Swaps in a minibinder against a Eubacteriales phosphohydrolase

The target is a phosphohydrolase from Eubacteriales, or possibly one domain of it: MLLGTLKKDREIKALLHCADNQLDAMGYTEHSFRHVSIVCQRVEKILAAVGCDEKEIEIGKIAGFLHDLGNCVNRKDHAHSGAILAYTLLVKKGMNYADAARVMEAIGNHDEETGQVASKLSAALILADKSDVHRTRVRKLKISQDGLVDKDDIHDRVNYAVVMSDIAIDKDAGQIKFLFQIDTGICTAMDYFEIFLDRMKMCKKAAEYLGFEFMLEINDYRLA

The starting minibinder: MISEELFYRILELLMKVDDDQEEEAKKILKEAKEKIEKSGGDEEEEEKIFKEFEEKLEKLVNQ

Backbone model:
């Protein structure tokens, strides 16, 4: 089973478009494709750093590609609905049962409210997904020429403030770092502290599961 | 407006909050947020509130 084959699959494309456009009829947007592409690349980078082979990395990238599939059902509980749907689709398309189950576990565990770190795949997916904090995560309908249309959503404020996000992995030091450049004029320090507390506990557990220390750099300041 | 040093110190402390400390950390954060909102943007008062927030977090994580 190869990611390139799934990317061309008409059924999967229809479901991903539905997940992206649950509120309107627009096609697959660059913003949705960007996030999924970033998550796949970062899953690959993380799994390679821990010594996974090409097959394991491919399975992880498939989990990254499909991780938000459950939004085609409902944003609420999307990790669980997406995991079950992904398993069913992957088996239908000829994926080995054990490999499809690993994708299901990783997707099902990637949400911080309902998931846990249970494998290398779920650990890598959690880190990759939570590291993509960036202004392109805010959907176009929420942005005007004057910035955010609705400034009451803390997640939109925090995402819109981030102008650069990346990960860095230092195998010799045993560290996985999130690297953010933020515009502090867009969201307050308290907004960031509030979001950070909810998210970073799971990322720290995921890094530790992989044998790494979790590190964070914001505007070139290093945090432990 | 918070100083850079204090901002990153608070983030460092938040990284050290364990599962059993999370409810208390959220309470401390909520209290700090309310005080910041009431301060009306006074930089000296905000720095004082953030310093108090840092001190409460440090006591919590070092229990």
């Amino acid at each position: 089973m190869l990611l390139g084959t799934l990317k061309k699959d008409r059924e999967i494309k229809a479901l991903l478009h539905c997940a992206d456009n649950q509120l309107d009829a627009m096609g697959y947007t660059e913003h949705s494709f960007r996030h999924v592409s970033i998550v796949c690349q970062r899953v690959e980078k993380i799994l390679a750093a821990v010594g996974c082979d090409e097959k394991e990395i491919e399975i992880g990238k498939i989990a990254g590609f499909l991780h938000d599939l459950g939004n085609c059902v409902n944003r609420k509980d999307h990790a669980h609905s997406g995991a079950i749907l992904a398993y069913t689709l992957l088996v239908k398309k000829g994926m080995n049962y054990a490999d499809a189950a690993r994708v299901m576990e990783a997707i099902g565990n990637h949400d911080e409210e309902t998931g846990q770190v249970a494998s290398k795949l779920s650990a890598a997916l959690i880190l990759a997904d939570k590291s993509d904090v960036h202004r392109t995560r805010v959907r176009k309908l929420k942005i005007s020429q004057d910035g955010l249309v609705d400034k009451d959503d803390i997640h939109d404020r925090v995402n819109y403030a981030v102008v650069m996000s990346d990960i860095a992995i230092d195998k010799d030091a045993g560290q996985i770092k999130f690297l953010f450049q933020i515009d502090t004029g867009i969201c307050t320090a308290m907004d960031y502290f509030e979001i950070f507390l909810d998210r970073m506990k799971m990322c720290k557990k995921a890094a530790e599961y992989l044998g790494f220390e979790f590190m964070l750099e914001i505007n070139d300041y290093r945090l432990a | 407006m918070i100083s850079e040093e204090l901002f990153y110190r608070i983030l460092e402390l938040l990284m050290k909050v364990d599962d059993d400390q999370e409810e208390e950390a959220k309470k401390i954060l909520k209290e700090a947020k309310e005080k910041i909102e009431k301060s009306g943007g006074d930089e000296e008062e905000e720095e004082k509130i953030f310093k108090e927030f840092e001190e409460k977090l440090e006591k919590l994580v070092n229990q």

All structures and outcomes here are computed predictions, and none has been tested by experiment.

1. Does swapping I to L at position 2 and F to Y at position 53 make this a better binder? No, it is predicted to be worse, so the starting sequence remains the working design. In the binder's opening loop, L2 rests on the target's F193 just as I2 does. In helix 3, F53 lies against the target's M190 and F193, whereas Y53 keeps only F193. The added hydroxyl may fit this greasy patch poorly, though neither swap is tested alone.

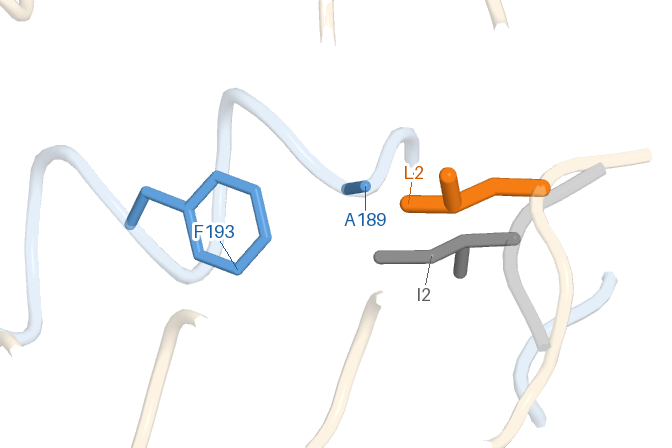
I to L at position 2 near the target's A189 and F193, with the old side chain gray, the new one orange and target residues blue. Dashes in these pictures mark polar contacts in a single prediction; the text follows the consensus of the predictions, so the two can differ.

2. What happens to binding with F to W at position 7 and Y to F at position 8? Predicted binding weakens, and the working design stays. Both sit in helix 1. W7 keeps the phenylalanine's contacts with target A189, Y192 and F193 and adds T184 and I218, while F8 keeps target I218 and Y221 and adds N219. However, binder I2 leaves target F193, and binder M15 loses a backbone hydrogen bond with target K204. The larger ring at position 7 may shift the helix, gaining contact locally at a cost elsewhere.

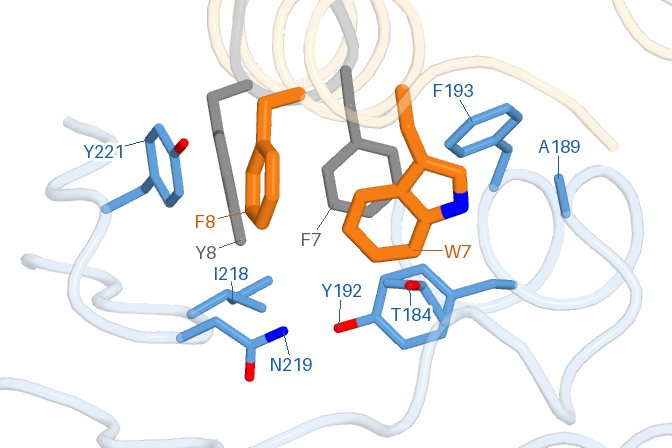
F to W at position 7 and Y to F at position 8, with target residues including Y192, F193, I218 and Y221.

3. Is the effect of K to I at position 33 and F to Y at position 50 enhancing, neutral or detrimental? Detrimental to predicted affinity, so neither is kept. In helix 2, K33 forms a salt bridge with target E194, which I33 trades for contact with target M190. In helix 3, Y50 still covers target M190 and F193 and also reaches A189. Perhaps isoleucine gives too little in return for the salt bridge, but the two effects cannot be separated here.

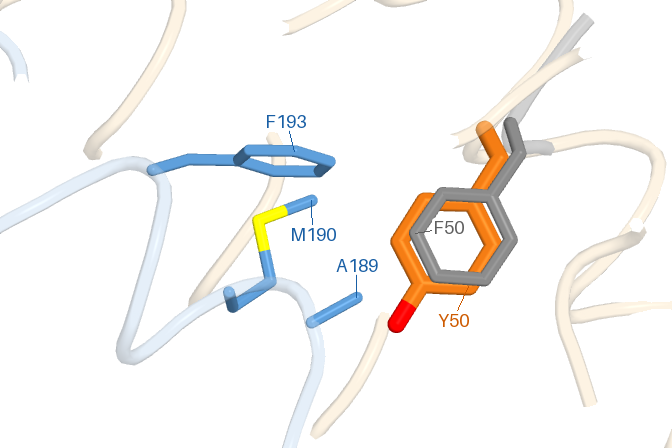
F to Y at position 50 beside the target's A189, M190 and F193.

4. Say we engineer F to L at position 7 and L to F at position 14: gain, loss or no real change? A predicted loss, and the working design stands. Of the target's A189, Y192 and F193, the smaller L7 holds only F193. Further along helix 1, F14 meets the same target residues as L14, F193 and L197. Binder I2 picks up target A189 and binder K33 lies against target E194, but these apparently do not replace what the ring at position 7 provides.

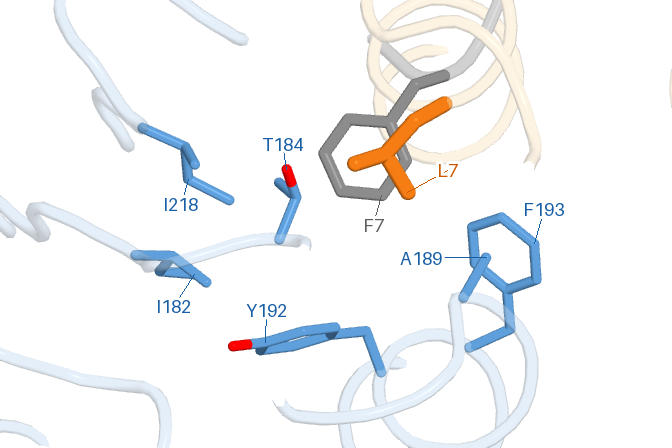
F to L at position 7, with target residues including A189, Y192 and F193.

5. How would you classify the variant with E to A at position 4, I to T at position 10 and E to D at position 22? It is modelled as affinity-reducing and is set aside. In helix 1, A4 gives up the glutamate's contact with target Y221, and T10 still meets target F193 but with a smaller, more polar side chain. In helix 2, D22 gains a salt bridge with target K201 yet, like E22, sits near the like-charged target D198. Binder K26 gains target L197, while binder I2 loses target F193. Thinner packing around helix 1 may outweigh the gains.

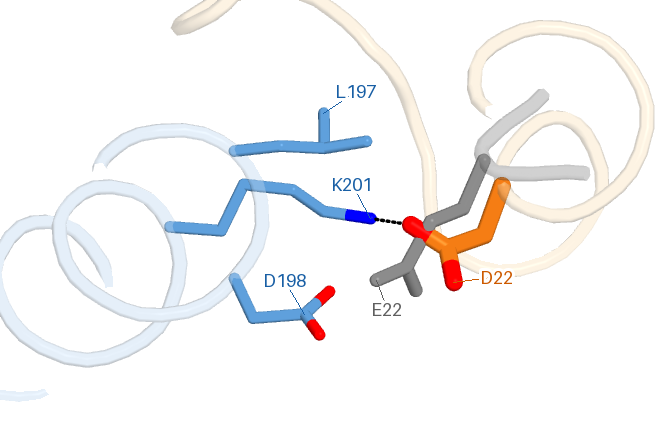
E to D at position 22 near the target's L197, D198 and K201.

6. Is the variant with A to F at position 32 and K to L at position 33 worth synthesizing for tighter binding? No, it is expected to bind worse, so the working design is unchanged. In helix 2, A32 only grazes target M190, while F32 lies against both M190 and F193. L33 touches target M190 and E194 but cannot form the salt bridge. Binder I36 gains target M190, but binder L29 loses it and binder I2 leaves target F193. The new bulk may displace existing packing as much as add to it.

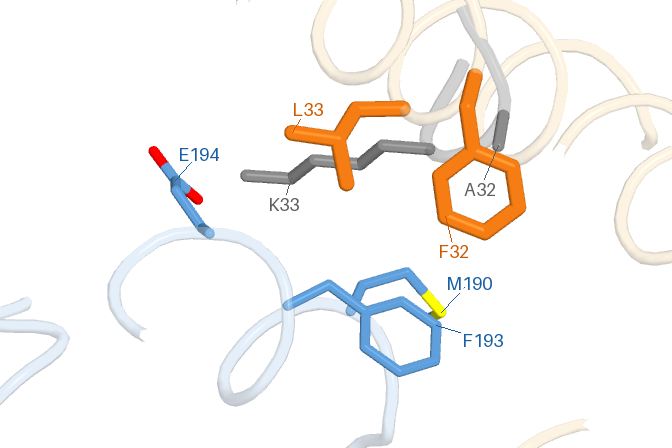
A to F at position 32 and K to L at position 33 near the target's M190, F193 and E194.

7. Do Y to W at position 8, K to Q at position 16 and A to R at position 32 make a better binder? No, the prediction is a worse one, and all three are dropped. W8 extends the tyrosine's contacts with target I218 and Y221 to I182 and N219, and binder K33 gains target M190. Q16 and R32 make no lasting contact, but their predecessors only brush target K204 and M190, respectively. The contacts do not explain this decline.

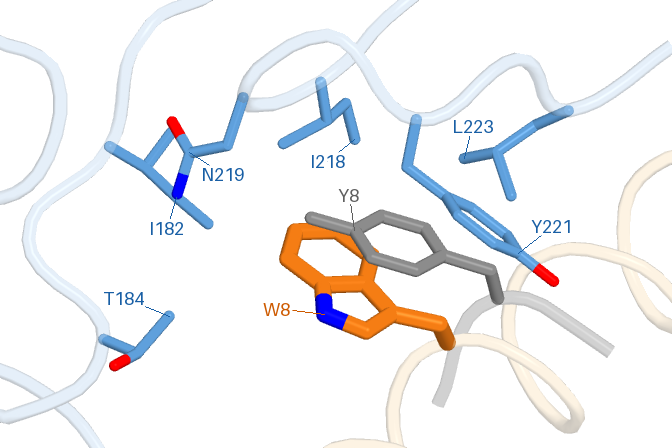
Y to W at position 8, with target residues including I182, I218, N219 and Y221.

8. What happens if we go with E to M at position 22 and F to Y at position 50? Predicted binding improves, and this becomes the working design. M22 removes the negative charge near target D198, keeps contact with target K201 and adds L197. Y50 again adds target A189 to M190 and F193, and binder K33 gains target M190. Relieving the repulsion while covering a hydrophobic neighbour is a plausible benefit. Y50 also appears in the losing pair of trial 3, so its own contribution is uncertain.

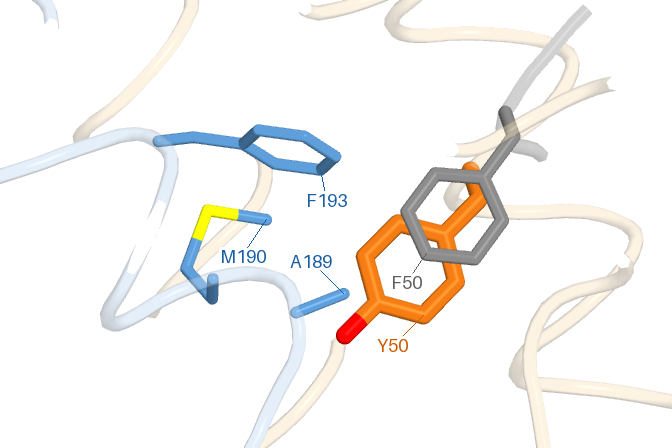
F to Y at position 50 against the target's A189, M190 and F193.

9. Are Y to E at position 8, I to F at position 10 and K to R at position 33 together enhancing, neutral or detrimental? Strongly detrimental in the prediction, so the working design stays. Here Y8 lies against target I218 and Y221 and hydrogen bonds to N219, and E8 loses all of this. F10 adds target M190 to F193, and binder A32 settles on M190 too, but binder Y50 loses F193 and binder F53 loses both. R33 keeps the lysine's contact with target M190 and salt bridge to E194. The likely costs are the missing ring at position 8 and F10 crowding out helix 3.

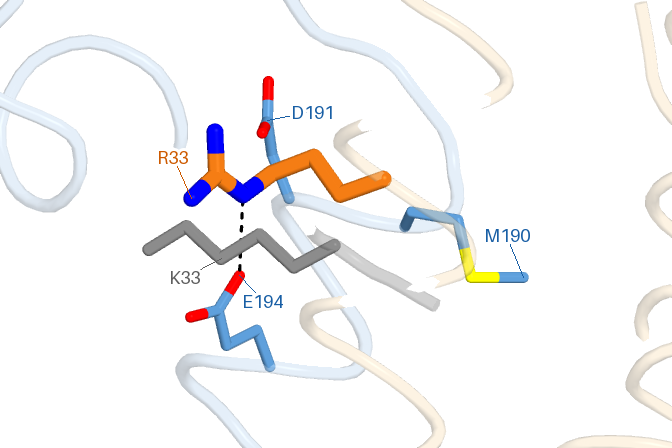
K to R at position 33 near the target's M190, D191 and E194.

10. Say we put in Y to F at position 8 and A to P at position 32: gain, loss or no real change? No real change is predicted, and the swaps are not kept. F8 loses the hydrogen bond to target N219 but stays on I218 and Y221. P32 sits more firmly on target M190 than alanine does, though proline usually strains a helix, and binder K33 loses that contact. Unless the effects cancel, the ring at position 8 seems to matter more than its hydroxyl.

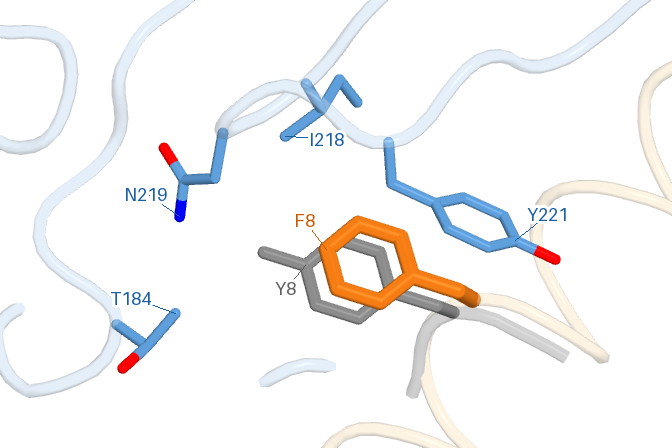
Y to F at position 8 beside the target's T184, I218, N219 and Y221.

11. How does the variant with F to V at position 7, L to V at position 14 and A to V at position 32 classify? As sharply affinity-reducing in the model, and it is discarded. F7 now spans target I182, A189, Y192 and F193, of which V7 reaches only F193. V14 moves from target F193 to L197, and V32 gains firmer contact with target M190. Binder I2, Y8 and Y50 also lose their links to target F193, N219 and A189, respectively. Valine is short and a poor helix former, so it probably underfills the face of helix 1.

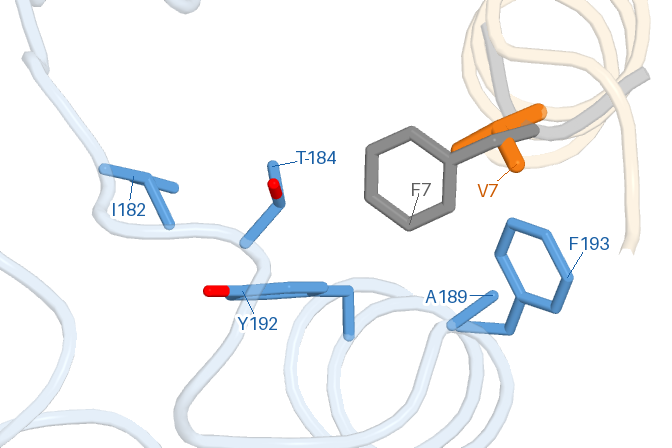
F to V at position 7, with the target's I182, T184, A189, Y192 and F193.

12. Is it worth making K to H at position 26, A to E at position 32 and K to R at position 33 for tighter binding? Likely yes: predicted binding improves, and all three enter the working design. In helix 2, H26 replaces a salt bridge to target D198 with a hydrogen bond and also lies against L197. E32, like alanine, only skims target M190. R33 keeps the contacts with target M190 and E194, adding a salt bridge to D191 and a hydrogen bond to the M190 backbone. These gains may outweigh its nearness to the positive target R157 and the loss of binder Y8's bond to target N219, though no swap is isolated.

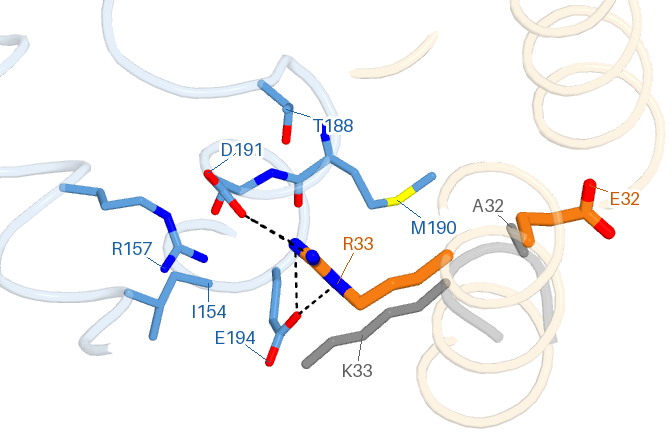
A to E at position 32 and K to R at position 33, with target residues including R157, M190, D191 and E194.

13. Do E to R at position 12 and Y to M at position 50 make a better binder? No, a worse one is predicted, and the working design holds. In helix 1, E12 rests on target L223, while R12 finds no steady partner. M50 keeps target M190 and F193 but loses A189 and the hydrogen bond that Y50 now makes to the M190 backbone. Binder M1 gains target T184 as binder I2 leaves target F193. Either swap could account for the decline.

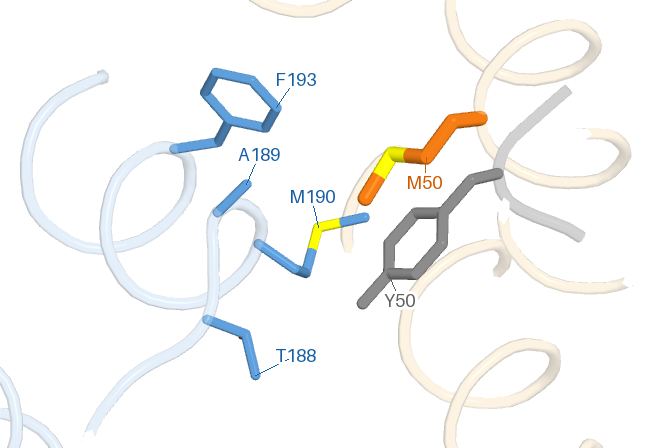
Y to M at position 50 near the target's T188, A189, M190 and F193.

14. What happens to binding with L to W at position 29 and R to M at position 33? It is predicted to improve, and both swaps join the working design. In helix 2, W29 keeps the leucine's contacts with target M190, F193 and E194 and adds a hydrogen bond to the M190 backbone. M33 still touches target M190, shedding the arginine's salt bridges and hydrogen bond along with its repulsion from target R157. Binder Y8 regains its bond to target N219, and binder I10 and L11 gain target A189 and Y192, respectively. Binder I2 loses target A189 and F193, and binder F7 loses F193. Tryptophan may be taking over the backbone bond while burying more surface, making the salt bridges dispensable.

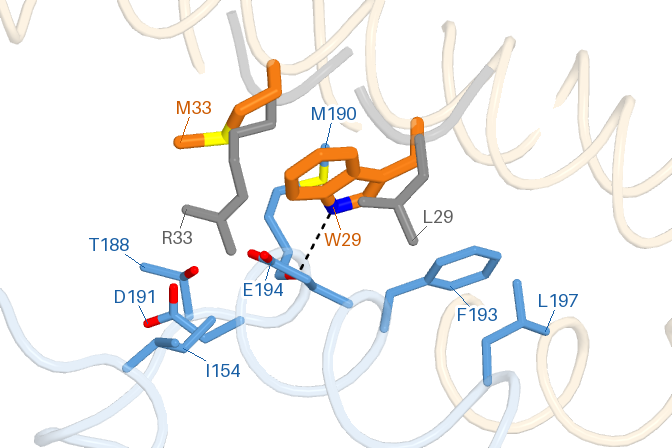
L to W at position 29 and R to M at position 33, with target residues including M190, D191, F193 and E194.

15. Is the effect of Y to V at position 8 and W to F at position 29 enhancing, neutral or detrimental? Heavily detrimental to predicted affinity, so the working design is retained. V8 keeps target Y221 and gains L223, but loses I218 and the hydrogen bond to N219. F29 covers the same target residues as W29 but has no ring NH to bond with the M190 backbone. Contacts also reshuffle along helix 1, where binder F7, for example, trades target I182 for F193. Losing the ring at position 8 and the donor at position 29 may both contribute.

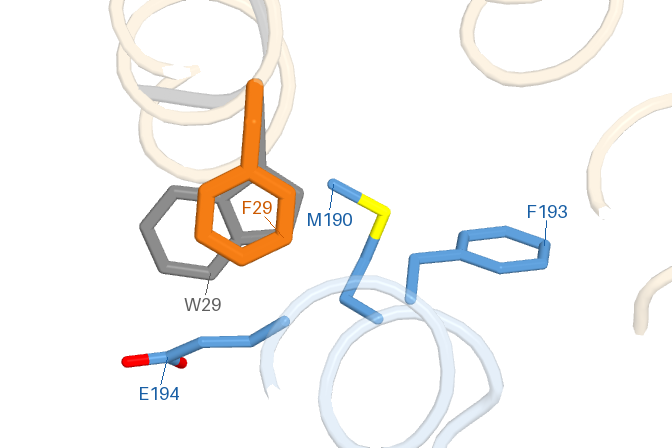
W to F at position 29 against the target's M190, F193 and E194.

The best design overall comes from trial 14 and carries M22, H26, W29, E32, M33 and Y50. It is predicted to bind far better than the start, with a confidently modelled interface: MISEELFYRILELLMKVDDDQMEEAHKIWKEEMEKIEKSGGDEEEEEKIYKEFEEKLEKLVNQ

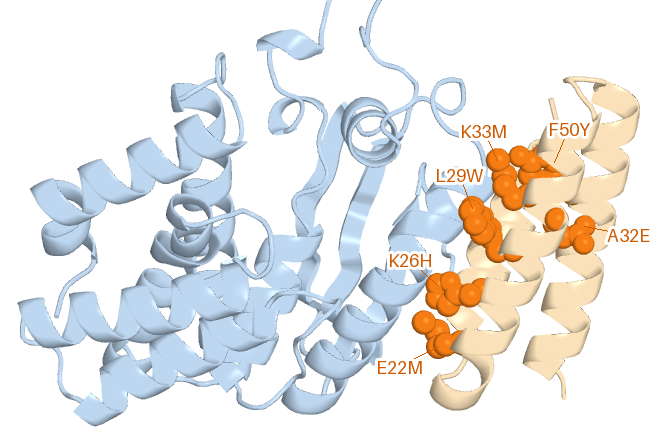
The whole final complex, with the target pale blue, the binder pale orange and side chains that differ from the start as orange spheres.

The predictions favor a binder that covers the target's hydrophobic helical face, from A189 and M190 through F193 and L197 to M200, and reaches across to I218 and Y221. On binder helix 1, they favor phenylalanine at position 7, against target I182, A189 and Y192, and tyrosine or phenylalanine at position 8. Binder I10, L11, L14 and M15 complete that hydrophobic stripe, while binder D18 and D19 pair with target K201, and D19 also with K205.

On binder helix 2, the favored combination is an uncharged methionine at position 22 and a histidine at 26, both near target L197 and D198, with tryptophan at 29 bonding to the target's M190 backbone. Methionine serves at position 33 alongside that tryptophan, although variants with isoleucine or leucine there lose ground without it. Binder Y50 and F53 in helix 3 add aromatic cover over target M190.

The predictions argue against shrinking or enlarging the ring at binder position 7, removing it at position 8, placing an acid beside target D198, and adding phenylalanine at positions 10 or 32, where it seems to displace neighbours. Because every trial combines swaps, these preferences are inferences, and extra contacts alone often fail to improve predicted binding.